Interviewer: An arginine on one target helix, met by a glutamine and a cluster of aspartates from the binder, marks this site on the chromosome partitioning protein ParB from Solirubrobacter.

The target sequence is: MFKTGGALIDAETAFTRARRGARLRRLRRARVQLPVYSTPHVVTARGGVHEIPIEAIHGTLEPSRATQFDATFAPVRASARRRWERVWIAEERGVMLPPISVVPVDGGYAVRDGHHRVSVARARGAIAIDAAIGY

The starting minibinder, 94 residues long, is: QDYAAYVSFYDHFQDILDEIDPDDEFADAFFSLSSLLWRRYQRAEGRDLAEAKREMAEHFRRQLEKALEKLDPETRANALRRYDKLEAAFLAAQ

Predicted complex (target, then binder):
């Protein structure tokens, strides 16, 4: 047991705030869905980990994730909460997490894996995130 | 090294864990394990990567079996079947 009570409360508050923001945007705009890209059969990961701008992340390769997050990667479903909060707490604790996995699309990137990481990073005010980039 | 393969494995393993561990009983153990194994994976360049991946998969399987210990046989079998597919894809990736 450690001083994680504050971190847990902060994570719950942050998720609620992020989801409330997504809900308000949805009520004001009919179409705030995370774009789904059809991936070609690109894809050998490039070596190494690269820091990419979060604003360059335009969508997802996974249709199921497009139901959990909006176009700003804000969480839109309660089902995202548990993993989202766990990622938030890990970031608070400085736990070393793997990079996200992305592929290039239209001058930016689409997420293959790591959607909750992007969502949490954006909610925490990060402007960049570590990624493994495929082609 | 194919970091995308590990990231995929890591992410999809969590899909299984989320379904069978609704109260997050194993969340702290998962993060401790994954952090350790990610560091080992990054350092495998001077070592047999295939063996490192197999060792990593064994640790994840053991964690999964602990989480399944109190669950009904059908739920356990379904989760292990999903894990077996995930593990096979991870081990086969370059």
């Amino acid at each position: 047991m450690f001083k994680t009570g504050g971190a847990l409360i902060d994570a719950e508050t942050a998720f609620t705030r992020a989801r409330r923001g997504a809900r308000l945007r949805r009520l004001r705009r009919a179409r705030v869905q995370l774009p789904v890209y059809s991936t070609p059969h690109v894809v050998t990961a490039r070596g190494g980990v690269h820091e990419i701008p979060i604003e360059a992340i335009h969508g997802t390769l996974e249709p199921s994730r497009a139901t959990q997050f909006d176009a700003t990667f804000a969480p839109v479903r309660a089902s995202a909460r548990r993993r989202w909060e766990r990622v938030w707490i890990a970031e608070e604790r400085g736990v070393m997490l793997p990079p996200i996995s992305v592929v290039p699309v239209d001058g930016g990137y689409a997420v293959r894996d790591g959607h909750h990481r992007v969502s949490v990073a954006r909610a925490r005010g990060a402007i960049a995130i570590d990624a493994a980039i495929g082609y | 090294q194919d970091y995308a393969a590990y990231v995929s494995f890591y992410d999809h393993f969590q899909d299984i864990l989320d379904e069978i561990d609704p109260d997050d009983e194993f969340a702290d153990a998962f993060f401790s394990l994954s952090s350790l194994l990610w560091r080992r994976y990054q350092r495998a360049e001077g070592r047999d990567l295939a063996e490192a991946k197999r060792e990593m998969a064994e640790h994840f399987r053991r964690q999964l079996e602990k989480a399944l210990e109190k669950l009904d046989p059908e739920t356990r079998a379904n989760a292990l079947r999903r894990y077996d597919k995930l593990e096979a894809a991870f081990l086969a990736a370059q």

How do they fit together?

Designer: Every structure and outcome here comes from computation, with no affinity measured. That arginine is the target's R83. Together with R65, R82, R86 and R93, it forms a positive surface facing the binder's aspartates. The binder's first two helices also lay nonpolar side chains along the target's M96 to I100 stretch. Each step alters the incumbent, meaning the best design so far.

Interviewer: The binder's Q14, in helix 1, rests against target R83 and shares a backbone hydrogen bond with it. What does Q14→A do?

Designer: It is predicted to be strongly deleterious. No reliable bound arrangement emerges, so I can only infer that alanine is too short to support R83.

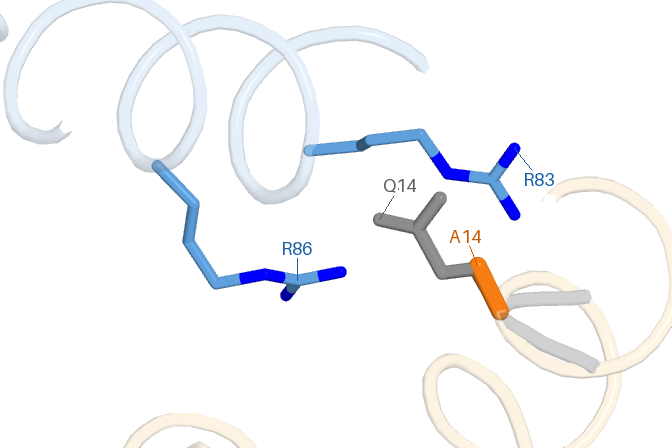
Binder change Q14→A, with the old side chain gray, the new one orange, and target R83 and R86 blue. Each close-up shows one of several predicted models, with close polar atoms joined by dashes; the text goes by what most predictions agree on, which may be fewer bonds.

Interviewer: What about Q14→E with S35→R? S35, in helix 2, only grazes target V95 and M96.

Designer: The pair badly underperforms in silico. The binder's placement becomes uncertain, and the blame cannot be divided between the changes.

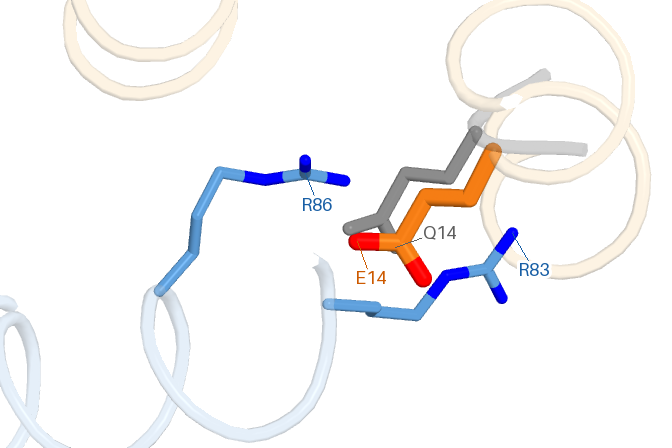
Q14→E beside target R83 and R86.

Interviewer: In helix 1, D11 forms salt bridges with target R65 and R83 while lying against D113. The loop residue D21 has a backbone hydrogen bond with target R82. How do D11→R and D21→E fare together?

Designer: They are expected to reduce affinity sharply, and no dependable complex is modelled. Putting a positive charge among arginines is a plausible cause, though it isn't isolated.

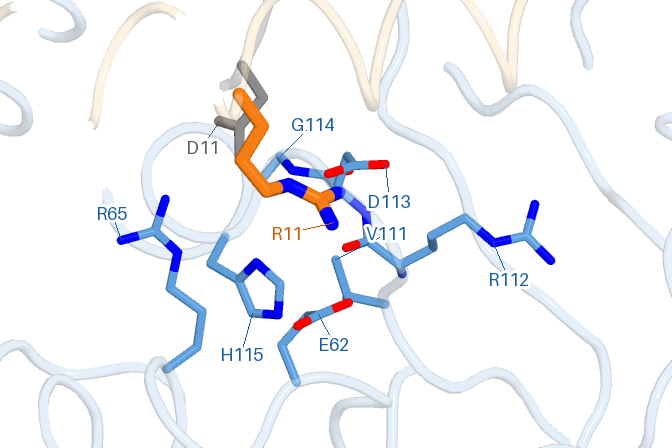
D11→R near target E62, R65, R112 and D113.

Interviewer: And S35→N alone, at that light contact with target V95 and M96?

Designer: This is expected to be a much weaker binder. It has no settled position on the target, which suggests that the spot leaves little room beyond serine.

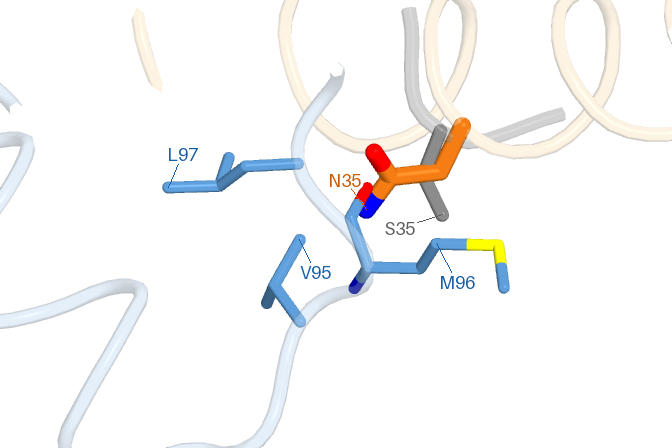
S35→N beside target V95, M96 and L97.

Interviewer: Suppose Q14→E, against target R83, comes with A50→E, at a helix 3 position without lasting target contact.

Designer: That is predicted to be highly deleterious. E14 still leans on R83 but loses the backbone hydrogen bond, and E50 stays clear of the target. Binder D18 and D21 lose their backbone bonds with target R82, although D21 gains a salt bridge there. Extra negative charge may unsettle this already acidic stretch.

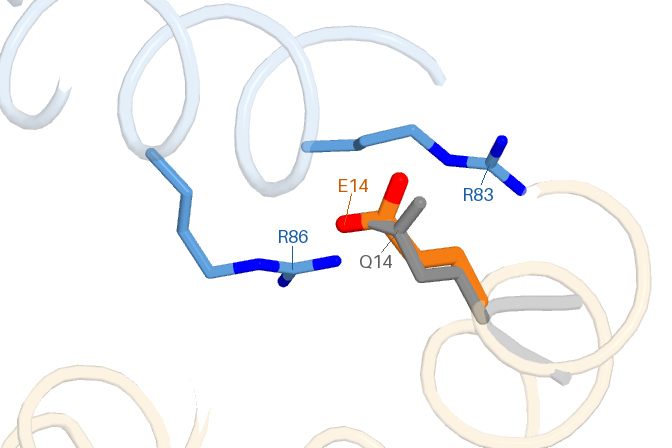
Q14→E with target R83 and R86.

Interviewer: The binder's S8, in helix 1, just brushes target D113. What happens with S8→N?

Designer: It underperforms in silico by a wide margin. Yet N8 sits against D113 and hydrogen bonds to it, and binder S35 gains a bond to the target's M96 backbone. The contacts don't explain this result.

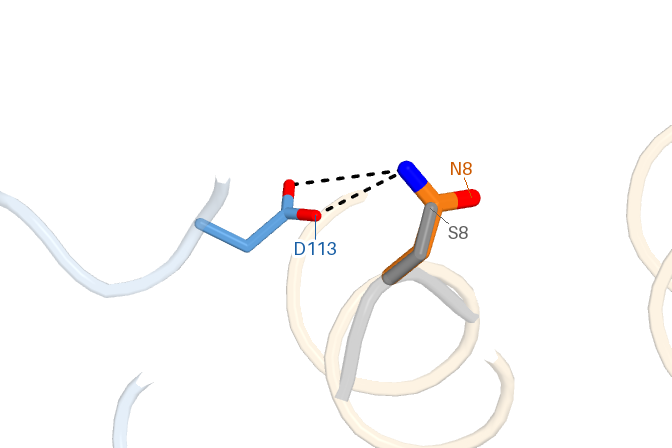
S8→N beside target D113.

Interviewer: How about Q14→E, at target R83, with P22→T? That loop proline has a backbone hydrogen bond with target R82.

Designer: A large drop in affinity is expected, with no trustworthy pose to inspect. Every pairing containing E14 has lost, which casts suspicion on glutamate without isolating it. The starting design remains the incumbent.

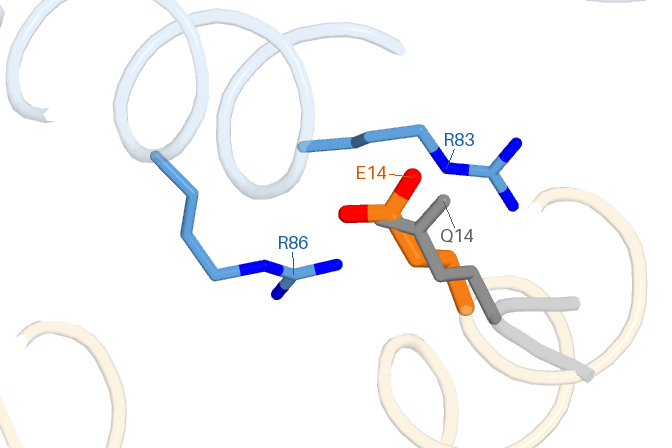
Q14→E near target R83 and R86.

Interviewer: In helix 1, A4 scarcely reaches target A45, S101, R112 and A132, while V7 lies on P99, I100, S101 and D113. What comes of A4→F with V7→I?

Designer: The pair is predicted to be beneficial, and both changes enter the incumbent. F4 settles against target A45, S101, V103, R112, A132, I133 and G134. I7 keeps the P99 to S101 contacts and leaves D113. The ring probably fills space that alanine left empty, though isoleucine may contribute too.

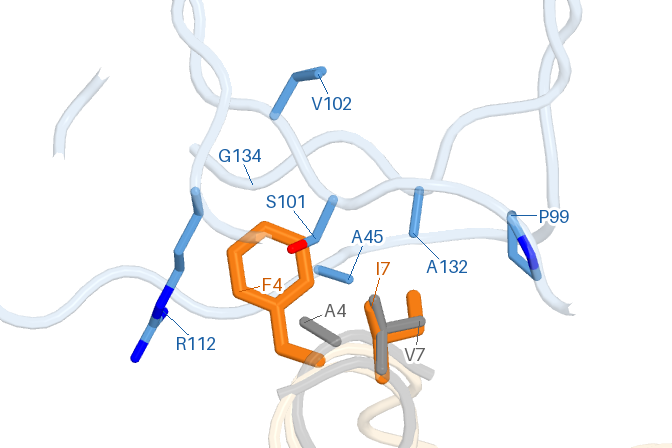
A4→F and V7→I among target A45, P99, S101, R112 and A132.

Interviewer: With F4 spread across those target strands and A45, what does F4→L do?

Designer: It is expected to be a weaker binder, so F4 stays. Leucine reaches only target A45 and A132, supporting the idea that this patch rewards a broad ring.

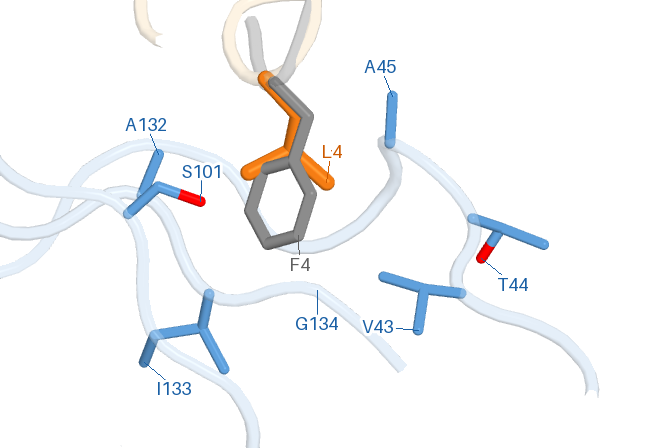
F4→L near target V43, A45, S101 and A132.

Interviewer: D15, in helix 1, forms a salt bridge with target R83. What about D15→L?

Designer: The change is predicted to be severely deleterious, and the binder finds no convincing placement. Leucine cannot pair with arginine's charge, which is the likely cost.

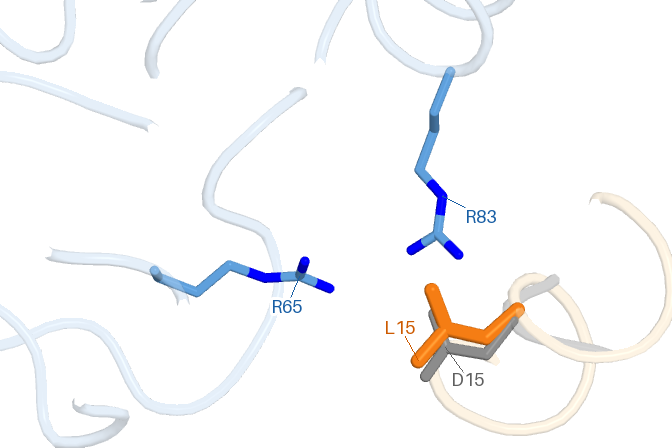
D15→L beside target R65 and R83.

Interviewer: In helix 2, F31 touches target F2, R86, A90, V95 and L97. How does F31→Y compare?

Designer: It outperforms in silico and becomes the incumbent. Y31 lies against target R86, V87, A90 and L97, and binder D21 trades its backbone bond for salt bridges with target R82 and R86. Tyrosine may suit this border between nonpolar and charged surface, although no hydrogen bond from its hydroxyl is evident.

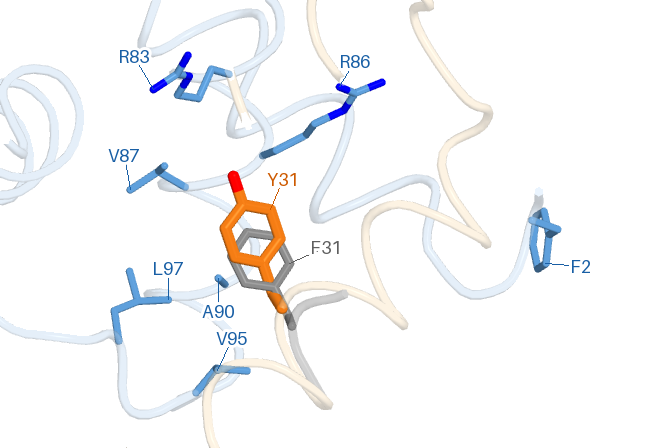
F31→Y among target R86, V87, A90 and L97.

Interviewer: Q63, in helix 3, makes no consistent contact with the target. And Q63→A?

Designer: It is predicted to be neutral, and the incumbent stands. Alanine also stays off the target, which presumably explains the indifference.

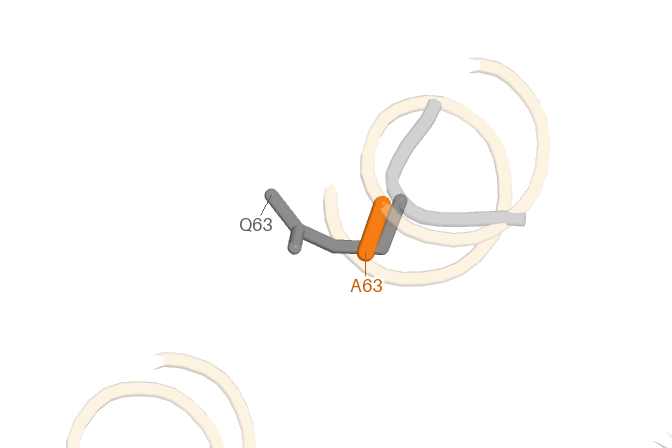
Q63→A, with no target residue near enough to draw.

Interviewer: Y6, in helix 1, rests on target P98, and S35 now hydrogen bonds to the target's M96 backbone. What do Y6→H and S35→N give?

Designer: They are expected to give a far weaker binder. H6 still meets P98, but N35 loses the hydrogen bond and only skims M96. Since S35→N was damaging alone, it may suffice here, leaving histidine's effect unknown.

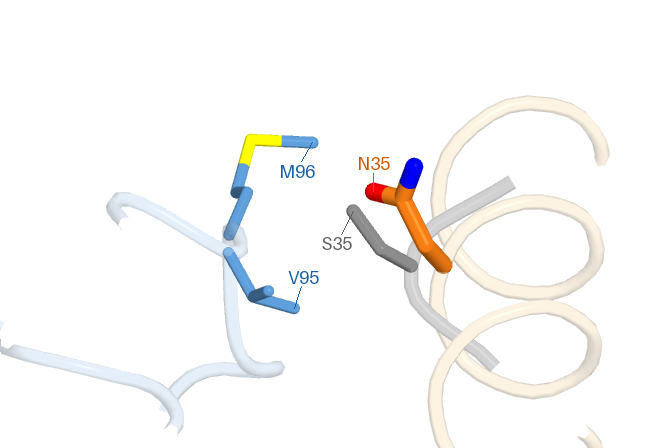
S35→N next to target V95 and M96.

Interviewer: Y10, in helix 1, lies against target P98 and R117. What does Y10→F do?

Designer: This step is predicted to be neutral and isn't carried forward. F10 keeps the same partners, so the ring appears to matter more than the hydroxyl.

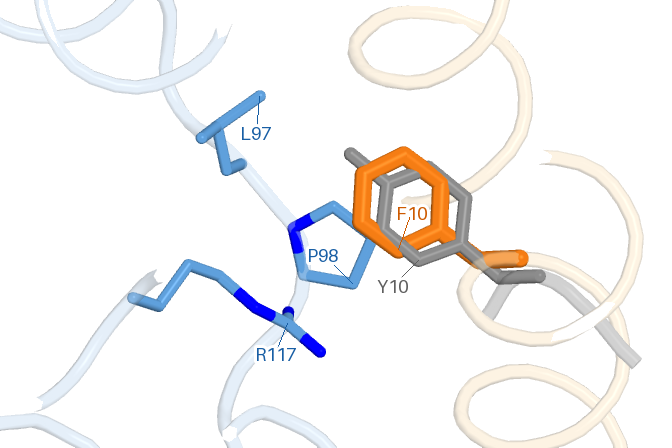
Y10→F beside target L97, P98 and R117.

Interviewer: Binder D15 now forms salt bridges with target R65 and R83, as D21 does with R82 and R86. What about D15→T with D21→N?

Designer: They are expected to reduce affinity greatly. T15 hydrogen bonds to R83, and N21 to R82 and R86, while binder D11 switches from target R117 to R65 and R83. Neutral hydrogen bonds seem a poor substitute for charge pairs, though each change's share is unclear.

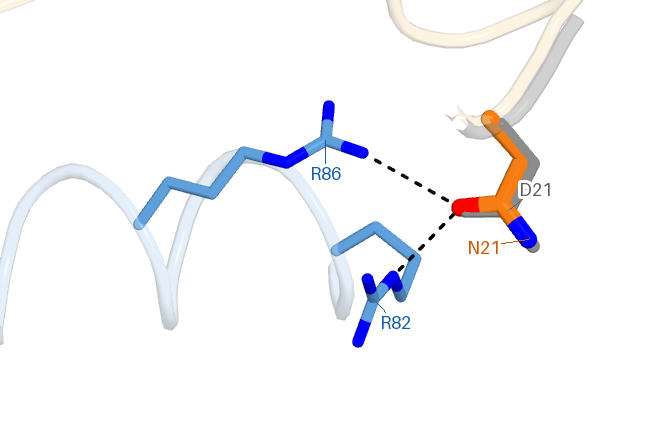
D21→N beside target R82 and R86.

Interviewer: Binder D11 sits against target D113, with backbone hydrogen bonds involving R83 and G114 and a salt bridge to R117. Q14 leans on target R83. How do D11→H and Q14→W fare?

Designer: Together they underperform heavily in silico. W14 spreads over target R83, R86 and V87 and has a backbone bond with R83, but H11 retains only D113. Binder W38 also leaves target V49 and P98. Either the lost aspartate or the added bulk could be responsible.

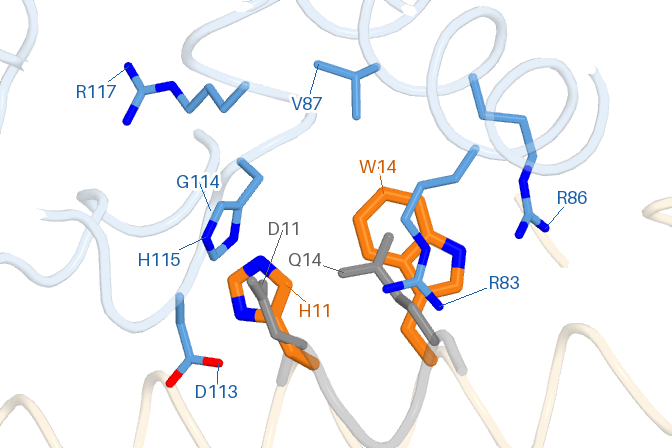
D11→H and Q14→W near target R83, R86, D113 and R117.

Interviewer: Binder I7 covers target P99, I100 and S101, and D28, in helix 2, forms a salt bridge with target R93. What follows from I7→Y with D28→N?

Designer: The combination is predicted to be very deleterious, leaving no credible model of the complex. Tyrosine may crowd the strand, and asparagine gives up the charge facing R93, but the effects cannot be separated.

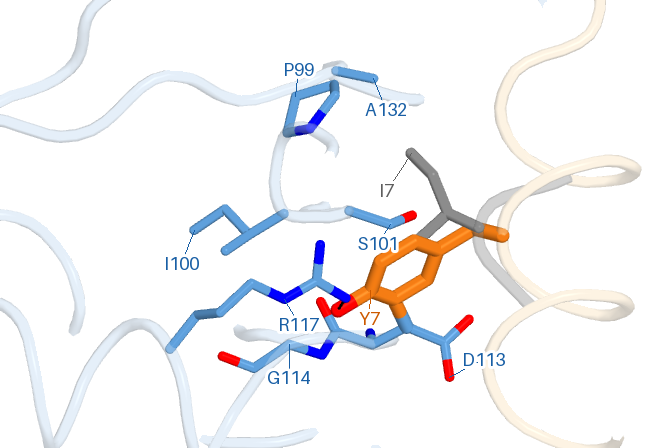
I7→Y among target P99, I100, S101 and D113.

Interviewer: And Q14→L, where the glutamine rests against target R83?

Designer: It is expected to enhance affinity and joins the incumbent. L14 keeps the R83 contact, and binder F4 regains a contact with target V103 that lapsed with F31→Y. Leucine plausibly suits the hydrocarbon stem of arginine, offering more surface than alanine without glutamate's charge or tryptophan's bulk.

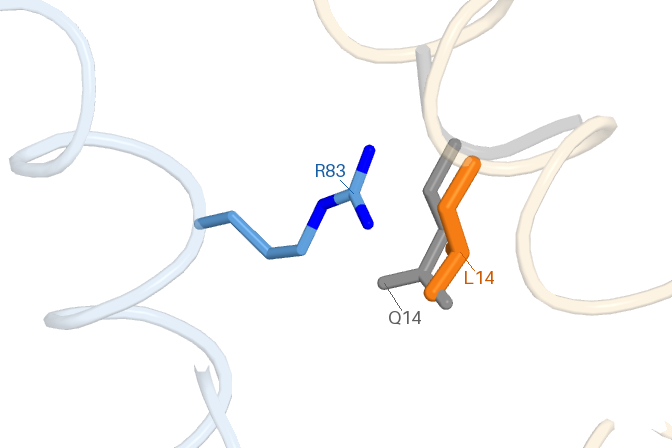
Q14→L beside target R83.

Interviewer: Which design comes out best overall?

Designer: The one carrying A4→F, V7→I, Q14→L and F31→Y. It is expected to be a much stronger binder than the start, and its interface is modelled with confidence.

Its sequence is: QDYFAYISFYDHFLDILDEIDPDDEFADAFYSLSSLLWRRYQRAEGRDLAEAKREMAEHFRRQLEKALEKLDPETRANALRRYDKLEAAFLAAQ

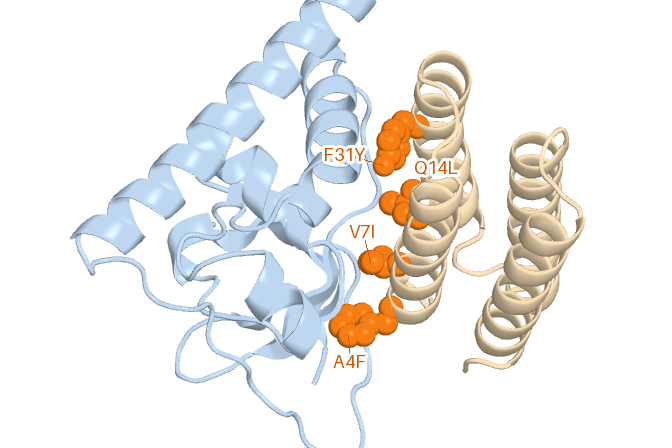
The whole final complex, with the target pale blue, the binder pale orange and the side chains that differ from the start as orange spheres.

Interviewer: So what does this target want from a binder?

Designer: The predictions favor well-fitted nonpolar side chains along helix 1: a broad ring at position 4 against the target's strands, a branched aliphatic residue at 7, and leucine at 14 against target R83. Binder Y3 covers target G48 and V49, while Y6, Y10 and W38 gather around target P98, with phenylalanine serving equally at 10. In helix 2, they favor tyrosine at 31 and a small serine at 35, next to the target's M96 backbone.

They also favor keeping the aspartates that face the target's arginines, most clearly binder D15, with D18, D21 and D28 making further salt bridges. The changes to avoid are leucine at 4 or 15, alanine at 14, and asparagine at 8 or 35. Glutamate at 14, tyrosine at 7 and replacements of D11 look risky too, although that evidence comes only from paired changes.